# Designing a minibinder against a GGDEF domain

The target is a GGDEF domain-containing protein from Sciscionella sp. SE31.

Target sequence: HRSVLVKELEEKAIRDQKTGLLNATAWNEYANQELARAERHGTSFGLLMVDLDFFKRTNDTYGHLAGDNVLIAVAEVLRNETRRYDSAGRFGGEEFAVLLPESNRNEVALVAERIRLRISQLTVETDSEQGHVRIEDLTASLGVAIYPGQGRTIDTLLQTADAALYSAKRNGRNQVVGVALPAIGEAGQDEDKRAS

Starting binder: MSELEKAKKELRELAKNGEVTEEILKEYSEKLAGLYNKNGDDVEIEDQKKLPGGPWIITFRNKSDNRIFVLVLTASR

Backbone model:
């Protein structure tokens, strides 16, 4: 049916074929829509850049098939840690982006840290060119930018988050930069409020 | 080989042969969760599905320490 074919082509145009997350173009479109909405309503949002630490080493050790399946598992972590109106996309290679509408600095910090922690707690069991493998000790570095305080365009927010991500990698990786974690006690309460 | 590892191997072989269905994935997800818990873990099934790109996925979460186990099951063909 013509309607079904159009929907299938639209999904291929907006999705990363490996992970099923938004591709970079679609993610940017949703981010610009949120920017316009946030400006109109006076709300804030968070933007996360996520990069897997030492992903080349993963590919070198286990092969590209296993590396692809690690990307898929990371995408599942992002999907499970985001809400219905949040957006997660893959920009290419081992880089991902997450948009958190209607979120203040503390809420964004908690989500970013939860993503980091969940990736560090991830075990991926998959086939590889060398047989079945079990991949552990994965980590990610994250850079954060908050609208409007850290930029007023998507391009500027991405540049801010990318600079924070670079700093995370220089500071030893496996960390979130660009936002401070909330005080003790607030983290537990905020997690309950953001539970999906 | 433990019951848990044997069940994982069985599911991997089904996946390699393109024989996994939603019903089979659900059956093995429940079986594997039961075997994890029989072995002293506290696991729940967080997700089970086929991705648009082709692989089948089971995600388990250990409730006691929040570790996440993802089984990625791909066909050989």
């Amino acid at each position: 049916h013509r309607s079904v074919l159009v929907k299938e082509l639209e999904e291929k145009a907006i999705r990363d074929q490996k992970t099923g997350l938004l591709n970079a173009t679609a993610w940017n479109e949703y981010a610009n829509q949120e920017l316009a909405r946030a400006e109109r309503h006076g709300t804030s949002f968070g933007l996360l850049m996520v990069d897997l630490d030492f992903f080349k080493r993963t590919n070198d050790t286990y092969g590209h098939l296993a590396g692809d399946n690690v990307l898929i598992a990371v995408a599942e972590v992002l999907r499970n840690e985001t809400r219905r109106y949040d957006s997660a996309g893959r920009f290419g290679g081992e880089e991902f982006a997450v948009l958190l509408p209607e979120s203040n600095r503390n809420e964004v910090a908690l989500v970013a840290e939860r993503i980091r922690l969940r990736i560090s707690q991830l075990t991926v069991e998959t086939d590889s060119e060398q047989g079945h493998v079990r991949i552990e000790d994965l980590t990610a570095s994250l850079g954060v930018a908050i609208y409007p305080g850290q930029g007023r365009t998507i391009d500027t927010l991405l540049q801010t988050a990318d600079a924070a991500l670079y700093s995370a990698k220089r500071n030893g990786r496996n960390q979130v930069v660009g936002v401070a974690l909330p005080a003790i006690g607030e983290a537990g309460q905020d997690e309950d409020k953001r539970a999906s | 080989m433990s019951e848990l590892e044997k069940a994982k191997k069985e599911l991997r072989e089904l996946a390699k042969n393109g024989e996994v269905t939603e019903e089979i994935l659900k059956e093995y997800s429940e079986k594997l969760a039961g075997l994890y818990n029989k072995n002293g873990d506290d696991v729940e099934i967080e997700d089970q599905k086929k991705l648009p790109g082709g692989p089948w996925i089971i995600t388990f979460r250990n409730k006691s320490d929040n570790r996440i186990f993802v089984l990625v099951l791909t066909a050989s063909r």

All structures and binding effects described here come from computer prediction, not from laboratory measurement.

## Helix 1 and the strands

Round 1 tests K8H. Lys8, in binder helix 1, packs against target Glu125 and forms a salt bridge with it. Predicted affinity falls below that of the starting design, which remains the current lead. Histidine only grazes Glu125, probably because it is shorter and mostly uncharged.

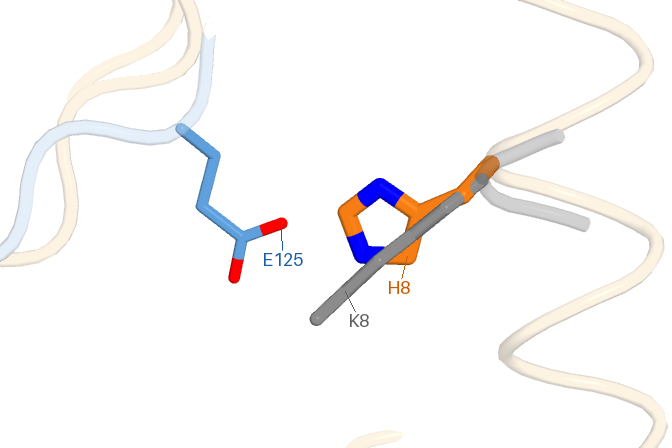
K8H beside target Glu125, with the old side chain gray, the new one orange and target residues blue. These views use one predicted model apiece and draw its polar contacts as dashes; a bond that most other predictions lack is treated as absent in the text.

Round 2 tests K16R+V70A. Binder Lys16 in helix 1 skims target Asp127. Binder Val70 in strand 3 packs on target Ala73 and Leu122, while its backbone hydrogen-bonds to target Thr123 and Glu125. Swapped into the current lead, the pair boosts predicted binding and is carried forward. Arg16 forms a salt bridge with Asp127, and Ala70 gives up the packing but keeps the backbone bonds. Either change could be responsible.

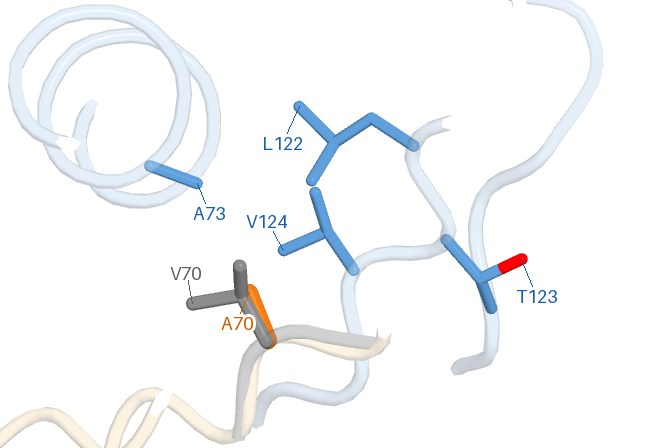
V70A with target Ala73, Leu122, Thr123 and Val124.

Round 3 tests I57M+N66G. Binder Ile57 in strand 2 rests on target Glu76, and binder Asn66 in strand 3 on target Arg118. Compared with the current lead, the pair produces looser predicted binding and is dropped. Met57 still touches Glu76, while Gly66 loses Arg118. Lost packing or added flexibility may explain the cost.

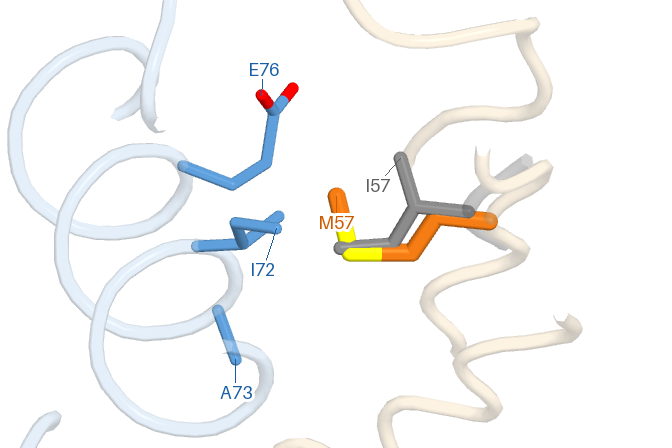
I57M with target Ile72, Ala73 and Glu76.

Round 4 tests A70L, where the binder's alanine contributes backbone bonds to target Thr123 and Glu125. Engineered into the current lead, the mutation loosens predicted binding, so alanine stays. Leucine adds packing on target Ala73 and Glu76, but binder Lys8 and Glu46 lose contacts. A bulky side chain here may push the surfaces out of alignment.

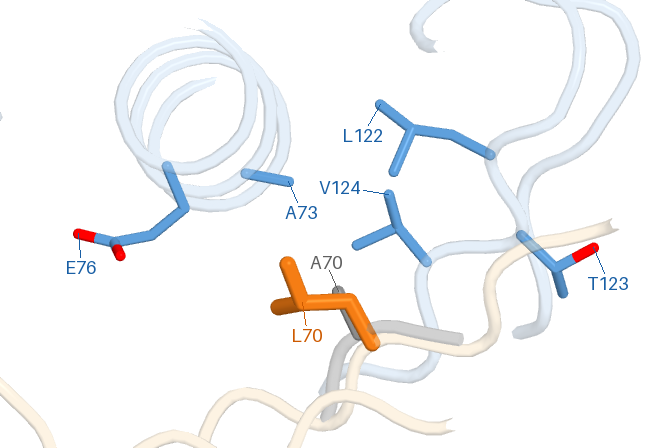
A70L with target Ala73, Glu76 and Leu122 through Val124.

## Strand 1 and the target helix

Round 5 tests K49R. Binder Lys49 forms a salt bridge with target Glu76 and lies near the like-charged target Arg79. It would seem that the mutation leaves predicted affinity higher, and it joins the current lead. Arg49 packs on Arg79, while binder Pro55 and Ile57 gain contacts with the same helix. Arginines can stack their flat ends despite their charge, which may help here.

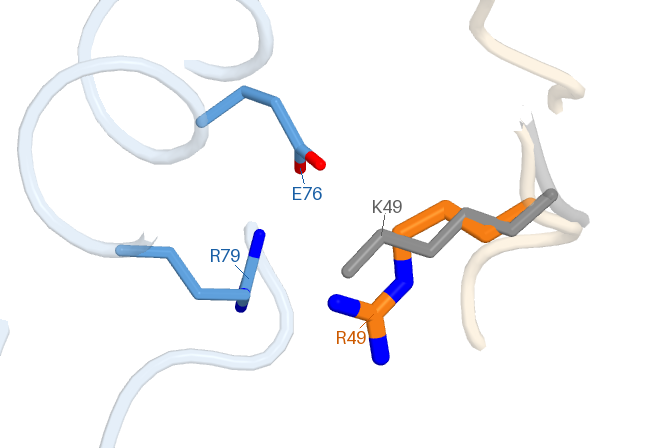
K49R with target Glu76 and Arg79.

Round 6 tests R49I+F69H. Binder Arg49 leans on target Arg79, and binder Phe69 in strand 3 brushes target Thr123. Predicted affinity diminishes, and the current lead stands. His69 is as marginal as the phenylalanine, while Ile49 loses Arg79 and scarcely reaches target Glu76. Position 49 is the likelier cause, though it is not isolated.

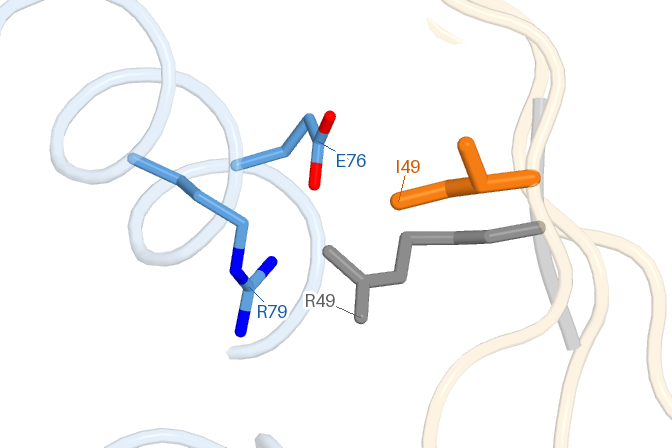
R49I with target Glu76 and Arg79.

## Helix 1 and the loop after strand 1

Round 7 tests K8W+R16H+E46K. Binder Lys8 and Arg16 form salt bridges with target Glu125 and Asp127, respectively. Binder Glu46 in strand 1 hydrogen-bonds to target Asn80 and pairs with target Arg118. Swapped in, the trio severely impairs predicted binding and is discarded. Trp8 turns to target His132, His16 holds Asp127 by a hydrogen bond, and Lys46 hardly meets Asn80. The combined loss of charge pairing probably outweighs the new contacts.

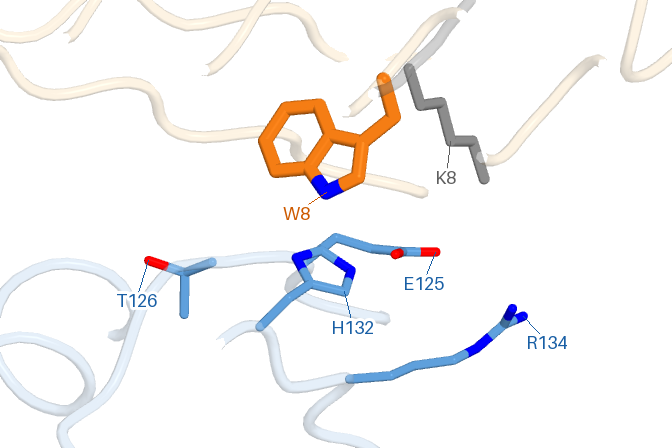
K8W with target Glu125, Thr126, His132 and Arg134.

Round 8 tests P52M. Binder Pro52 sits in a loop against target Gly20. Methionine produces looser predicted binding than the current lead and is not kept. It reaches target Arg15 instead, and binder Ile57 and Thr59 lose packing on the target helix. In this design, proline may help position the neighboring strand.

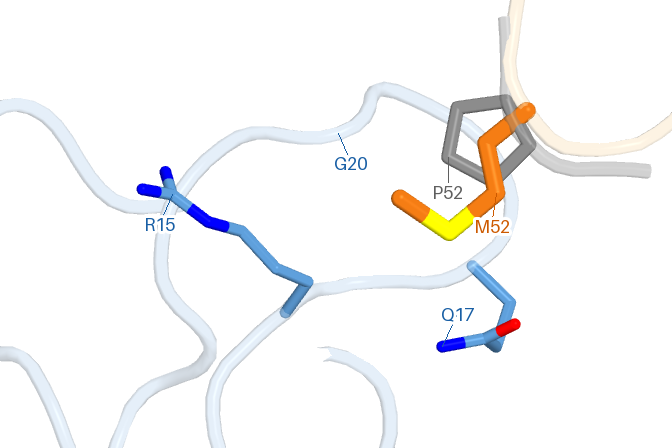
P52M with target Arg15, Gln17 and Gly20.

Round 9 tests R12K. Arg12, in binder helix 1, packs on target His132 and hydrogen-bonds to it. Engineered into the current lead, lysine greatly loosens predicted binding, so arginine stays. Lys12 only skims His132 and target Asp127, and binder Glu5 and Lys8 also lose contacts. Since the charge is unchanged, arginine's reach and flat hydrogen-bonding group probably matter.

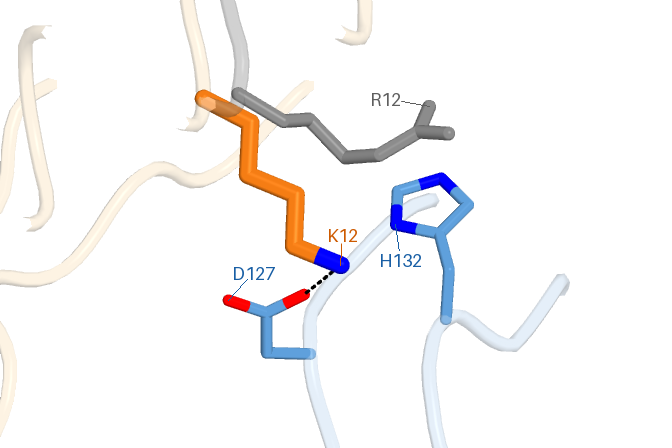
R12K with target Asp127 and His132.

## Strands 1 and 3

Round 10 tests D47K+V72Y. Binder Asp47 in strand 1 touches the like-charged target Glu76. Binder Val72 in strand 3 packs on target Asn69 and makes a backbone bond to target Glu125. The pair appears to leave predicted affinity far lower and is dropped. No reliable bound arrangement emerges, so contacts cannot explain the result, although tyrosine may be too large.

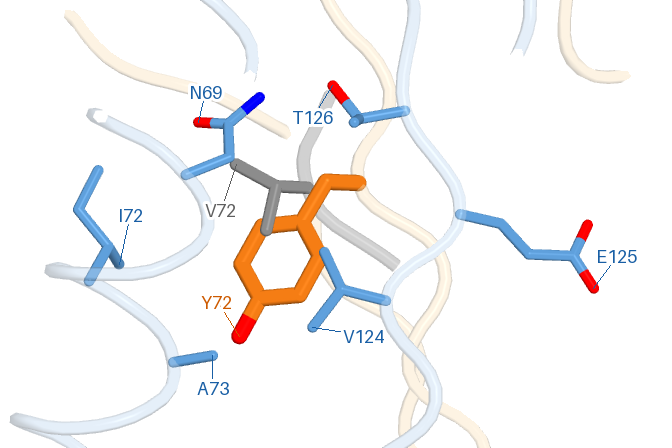
V72Y with target Asn69, Ile72, Ala73 and Val124 through Thr126.

Round 11 tests E46Q+D47S+V72I. Binder Glu46 contacts target Asn80 and Arg118 but lies near the acidic target Glu81. Binder Asp47 likewise faces target Glu76, and binder Val72 rests on target Asn69. Predicted affinity improves, and all three mutations enter the current lead. Gln46 keeps the Asn80 hydrogen bond without the Arg118 salt bridge, and Ser47 hydrogen-bonds to Glu76. Binder Ile72 extends its packing to the target's Ile72 and Thr126. Reduced repulsion and a fuller fit are both plausible reasons.

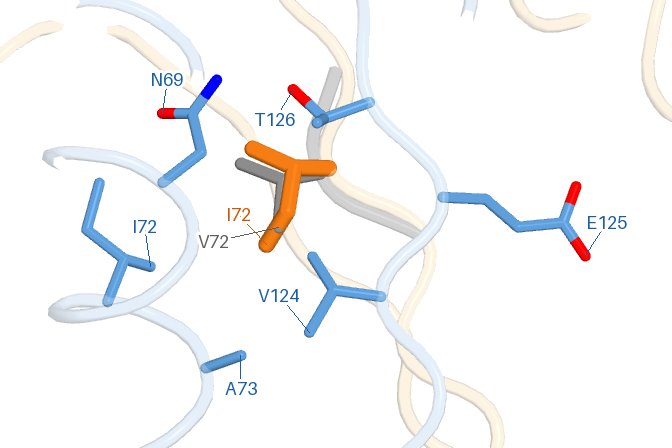
V72I with target Asn69, Ile72, Ala73 and Val124 through Thr126.

Round 12 tests N17S+F69Y. Binder Asn17 in helix 1 has no consistent target contact, and binder Phe69 brushes target Thr123. Swapped in, the pair hardly alters predicted binding, and the current lead stands. Ser17 and Tyr69 are just as peripheral, which probably explains the tolerance.

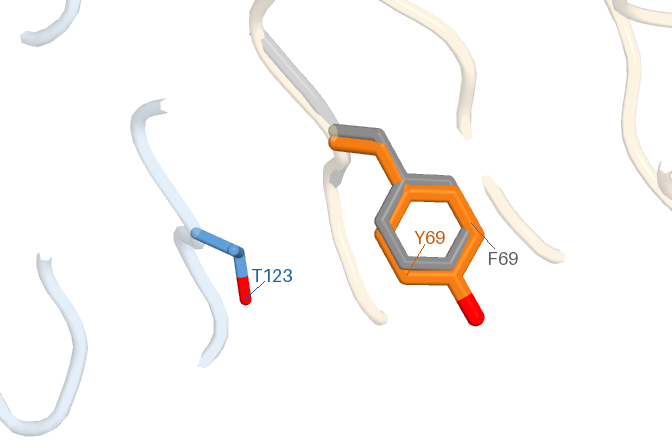
F69Y beside target Thr123.

Round 13 tests Q46E+L51A. In strand 1, binder Gln46 hydrogen-bonds to target Asn80, and binder Leu51 packs on target Ile72. The pair produces roughly equivalent predicted binding and is not adopted. Both contacts survive, though Glu46 again approaches target Glu81. This suggests that removing the charge at position 46 was not the main benefit in round 11.

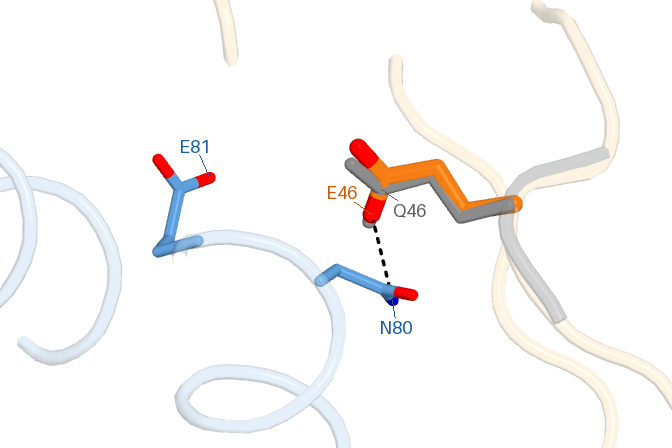
Q46E with target Asn80 and Glu81.

## The loop, strands and helix contacts

Round 14 tests N17S+P52M. Binder Asn17 makes no lasting target contact, while binder Pro52 packs on target Gln17 and Gly20. Engineered into the current lead, the pair roughly preserves predicted binding but is not kept. Ser17 remains disengaged, and Met52 only grazes Gln17. The contacts do not explain the contrast with round 8, so proline's value may depend on the surrounding sequence.

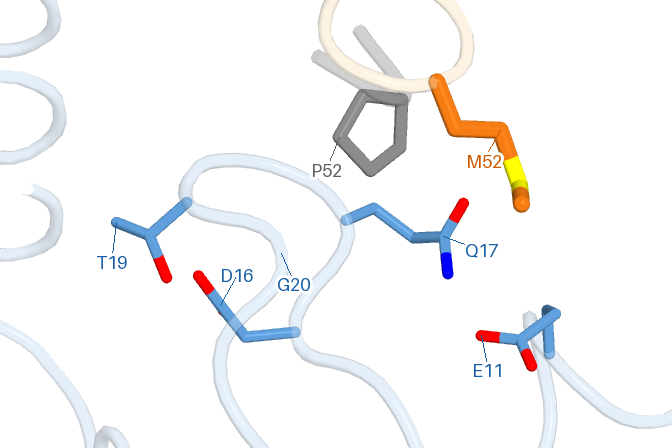
P52M with target Glu11, Asp16, Gln17, Thr19 and Gly20.

Round 15 tests G53N+N62D+N66G. Binder Gly53 in the loop makes a backbone bond to target Gln17, binder Asn62 in strand 2 has no regular target partner, and binder Asn66 touches target Arg118. Predicted affinity would seem to stay about where it was, as does the current lead. Asn53 still hydrogen-bonds to Gln17, Asp62 stays clear, and Gly66 largely lets go of Arg118. Tolerance of glycine here casts some suspicion on I57M in round 3.

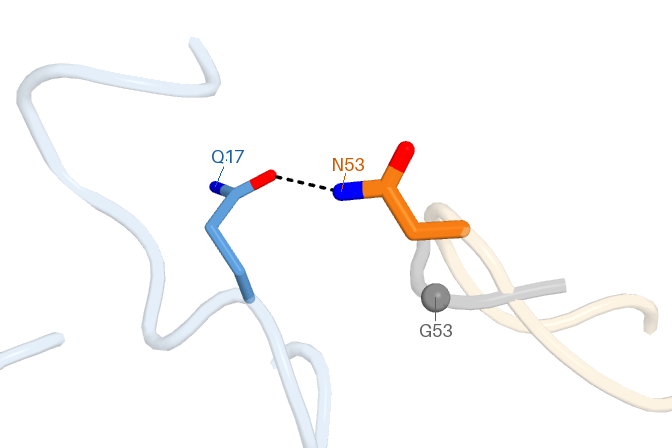
G53N beside target Gln17.

Round 16 tests E5Q+A70D+I72L. Binder Glu5 in helix 1 forms a salt bridge with target Arg134. Binder Ala70 and Ile72 pair with the target strand, the isoleucine also packing on target Asn69, Ile72 and Thr126. Predicted affinity diminishes sharply, and the trio is discarded. No dependable complex is predicted. Burying aspartate at position 70 could be costly, but no single mutation can be blamed.

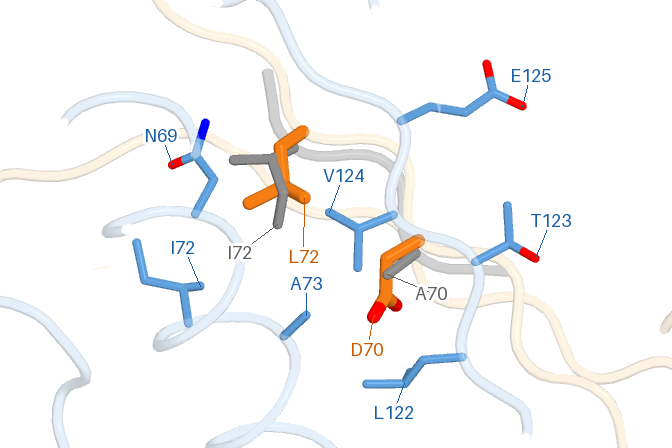
I72L+A70D with target Asn69, Ile72, Ala73 and Leu122 through Glu125.

Round 17 tests R67K. Arg67, in binder strand 3, lightly touches target Gln121. Swapped in, lysine makes little difference to predicted binding, and the current lead stands. Its contact is equally faint, so arginine's shape probably matters much less here than at position 12.

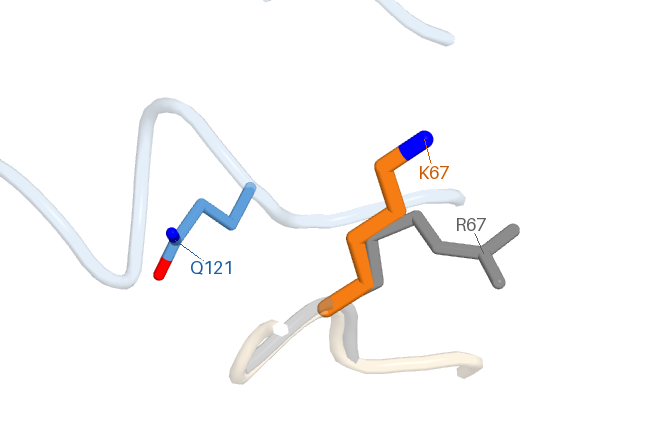
R67K beside target Gln121.

Round 18 tests K8N+S47R. Binder Lys8 forms a salt bridge with target Glu125, and binder Ser47 hydrogen-bonds to target Glu76. The pair produces much looser predicted binding and is dropped. Arg47 gains a salt bridge with Glu76, but Asn8 keeps only a hydrogen bond to Glu125, and binder Glu5 loses target Arg134. Weaker helix anchoring or crowding at position 47 may be responsible.

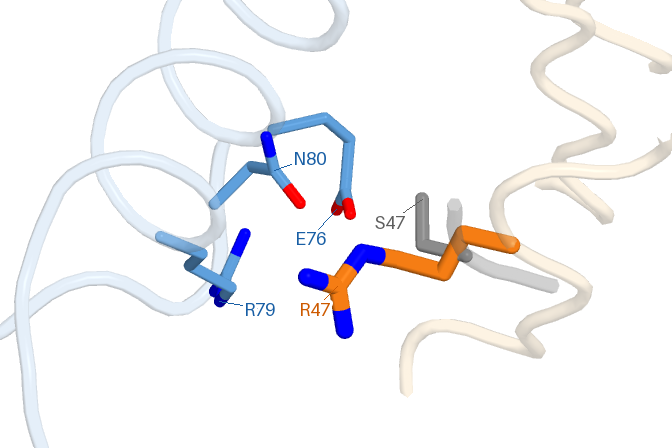
S47R with target Glu76, Arg79 and Asn80.

## The whole interface

The best design comes from round 11 and carries K16R+E46Q+D47S+K49R+V70A+V72I. It is predicted to bind far better than the starting design, with a confidently modelled interface.

Final binder: MSELEKAKKELRELARNGEVTEEILKEYSEKLAGLYNKNGDDVEIQSQRKLPGGPWIITFRNKSDNRIFALILTASR

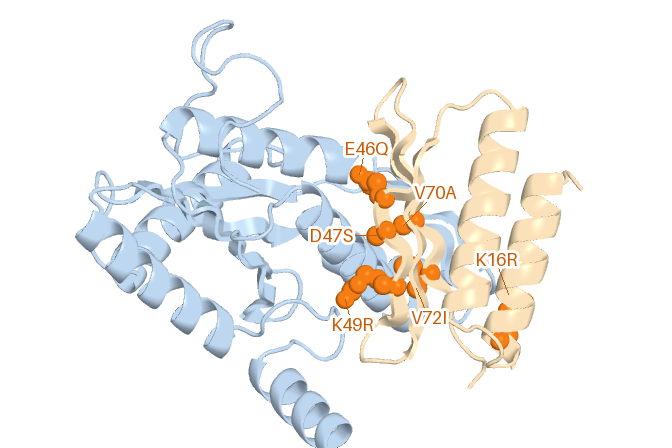
The final complex, with the target pale blue, the binder pale orange and side chains that differ from the start as orange spheres.

The predictions favor a binder strand whose positions 68, 70 and 72 pair with the target backbone at Gln121, Thr123 and Glu125. They favor small alanine at 70, flanked by isoleucines. Leucine at 70 lowers predicted affinity, and aspartate at 70 or tyrosine at 72 appears only in much poorer combinations.

In binder helix 1, the predictions favor long charged side chains: Glu5 for target Arg134, Lys8 for Glu125, Arg12 for His132 and Arg16 for Asp127. Every tested replacement of Lys8, alone or combined, lowers predicted affinity, and even lysine is a poor substitute for Arg12.

Against the target helix, they favor a hydrogen-bonding side chain at binder position 46 for target Asn80, small polar Ser47 for Glu76, and Arg49, which in the final model packs on Arg79 and forms a salt bridge with Glu76. Long basic residues at 47 deserve caution, although they were tested only in combinations. Peripheral binder positions 17, 62, 67 and 69 appear to tolerate conservative changes.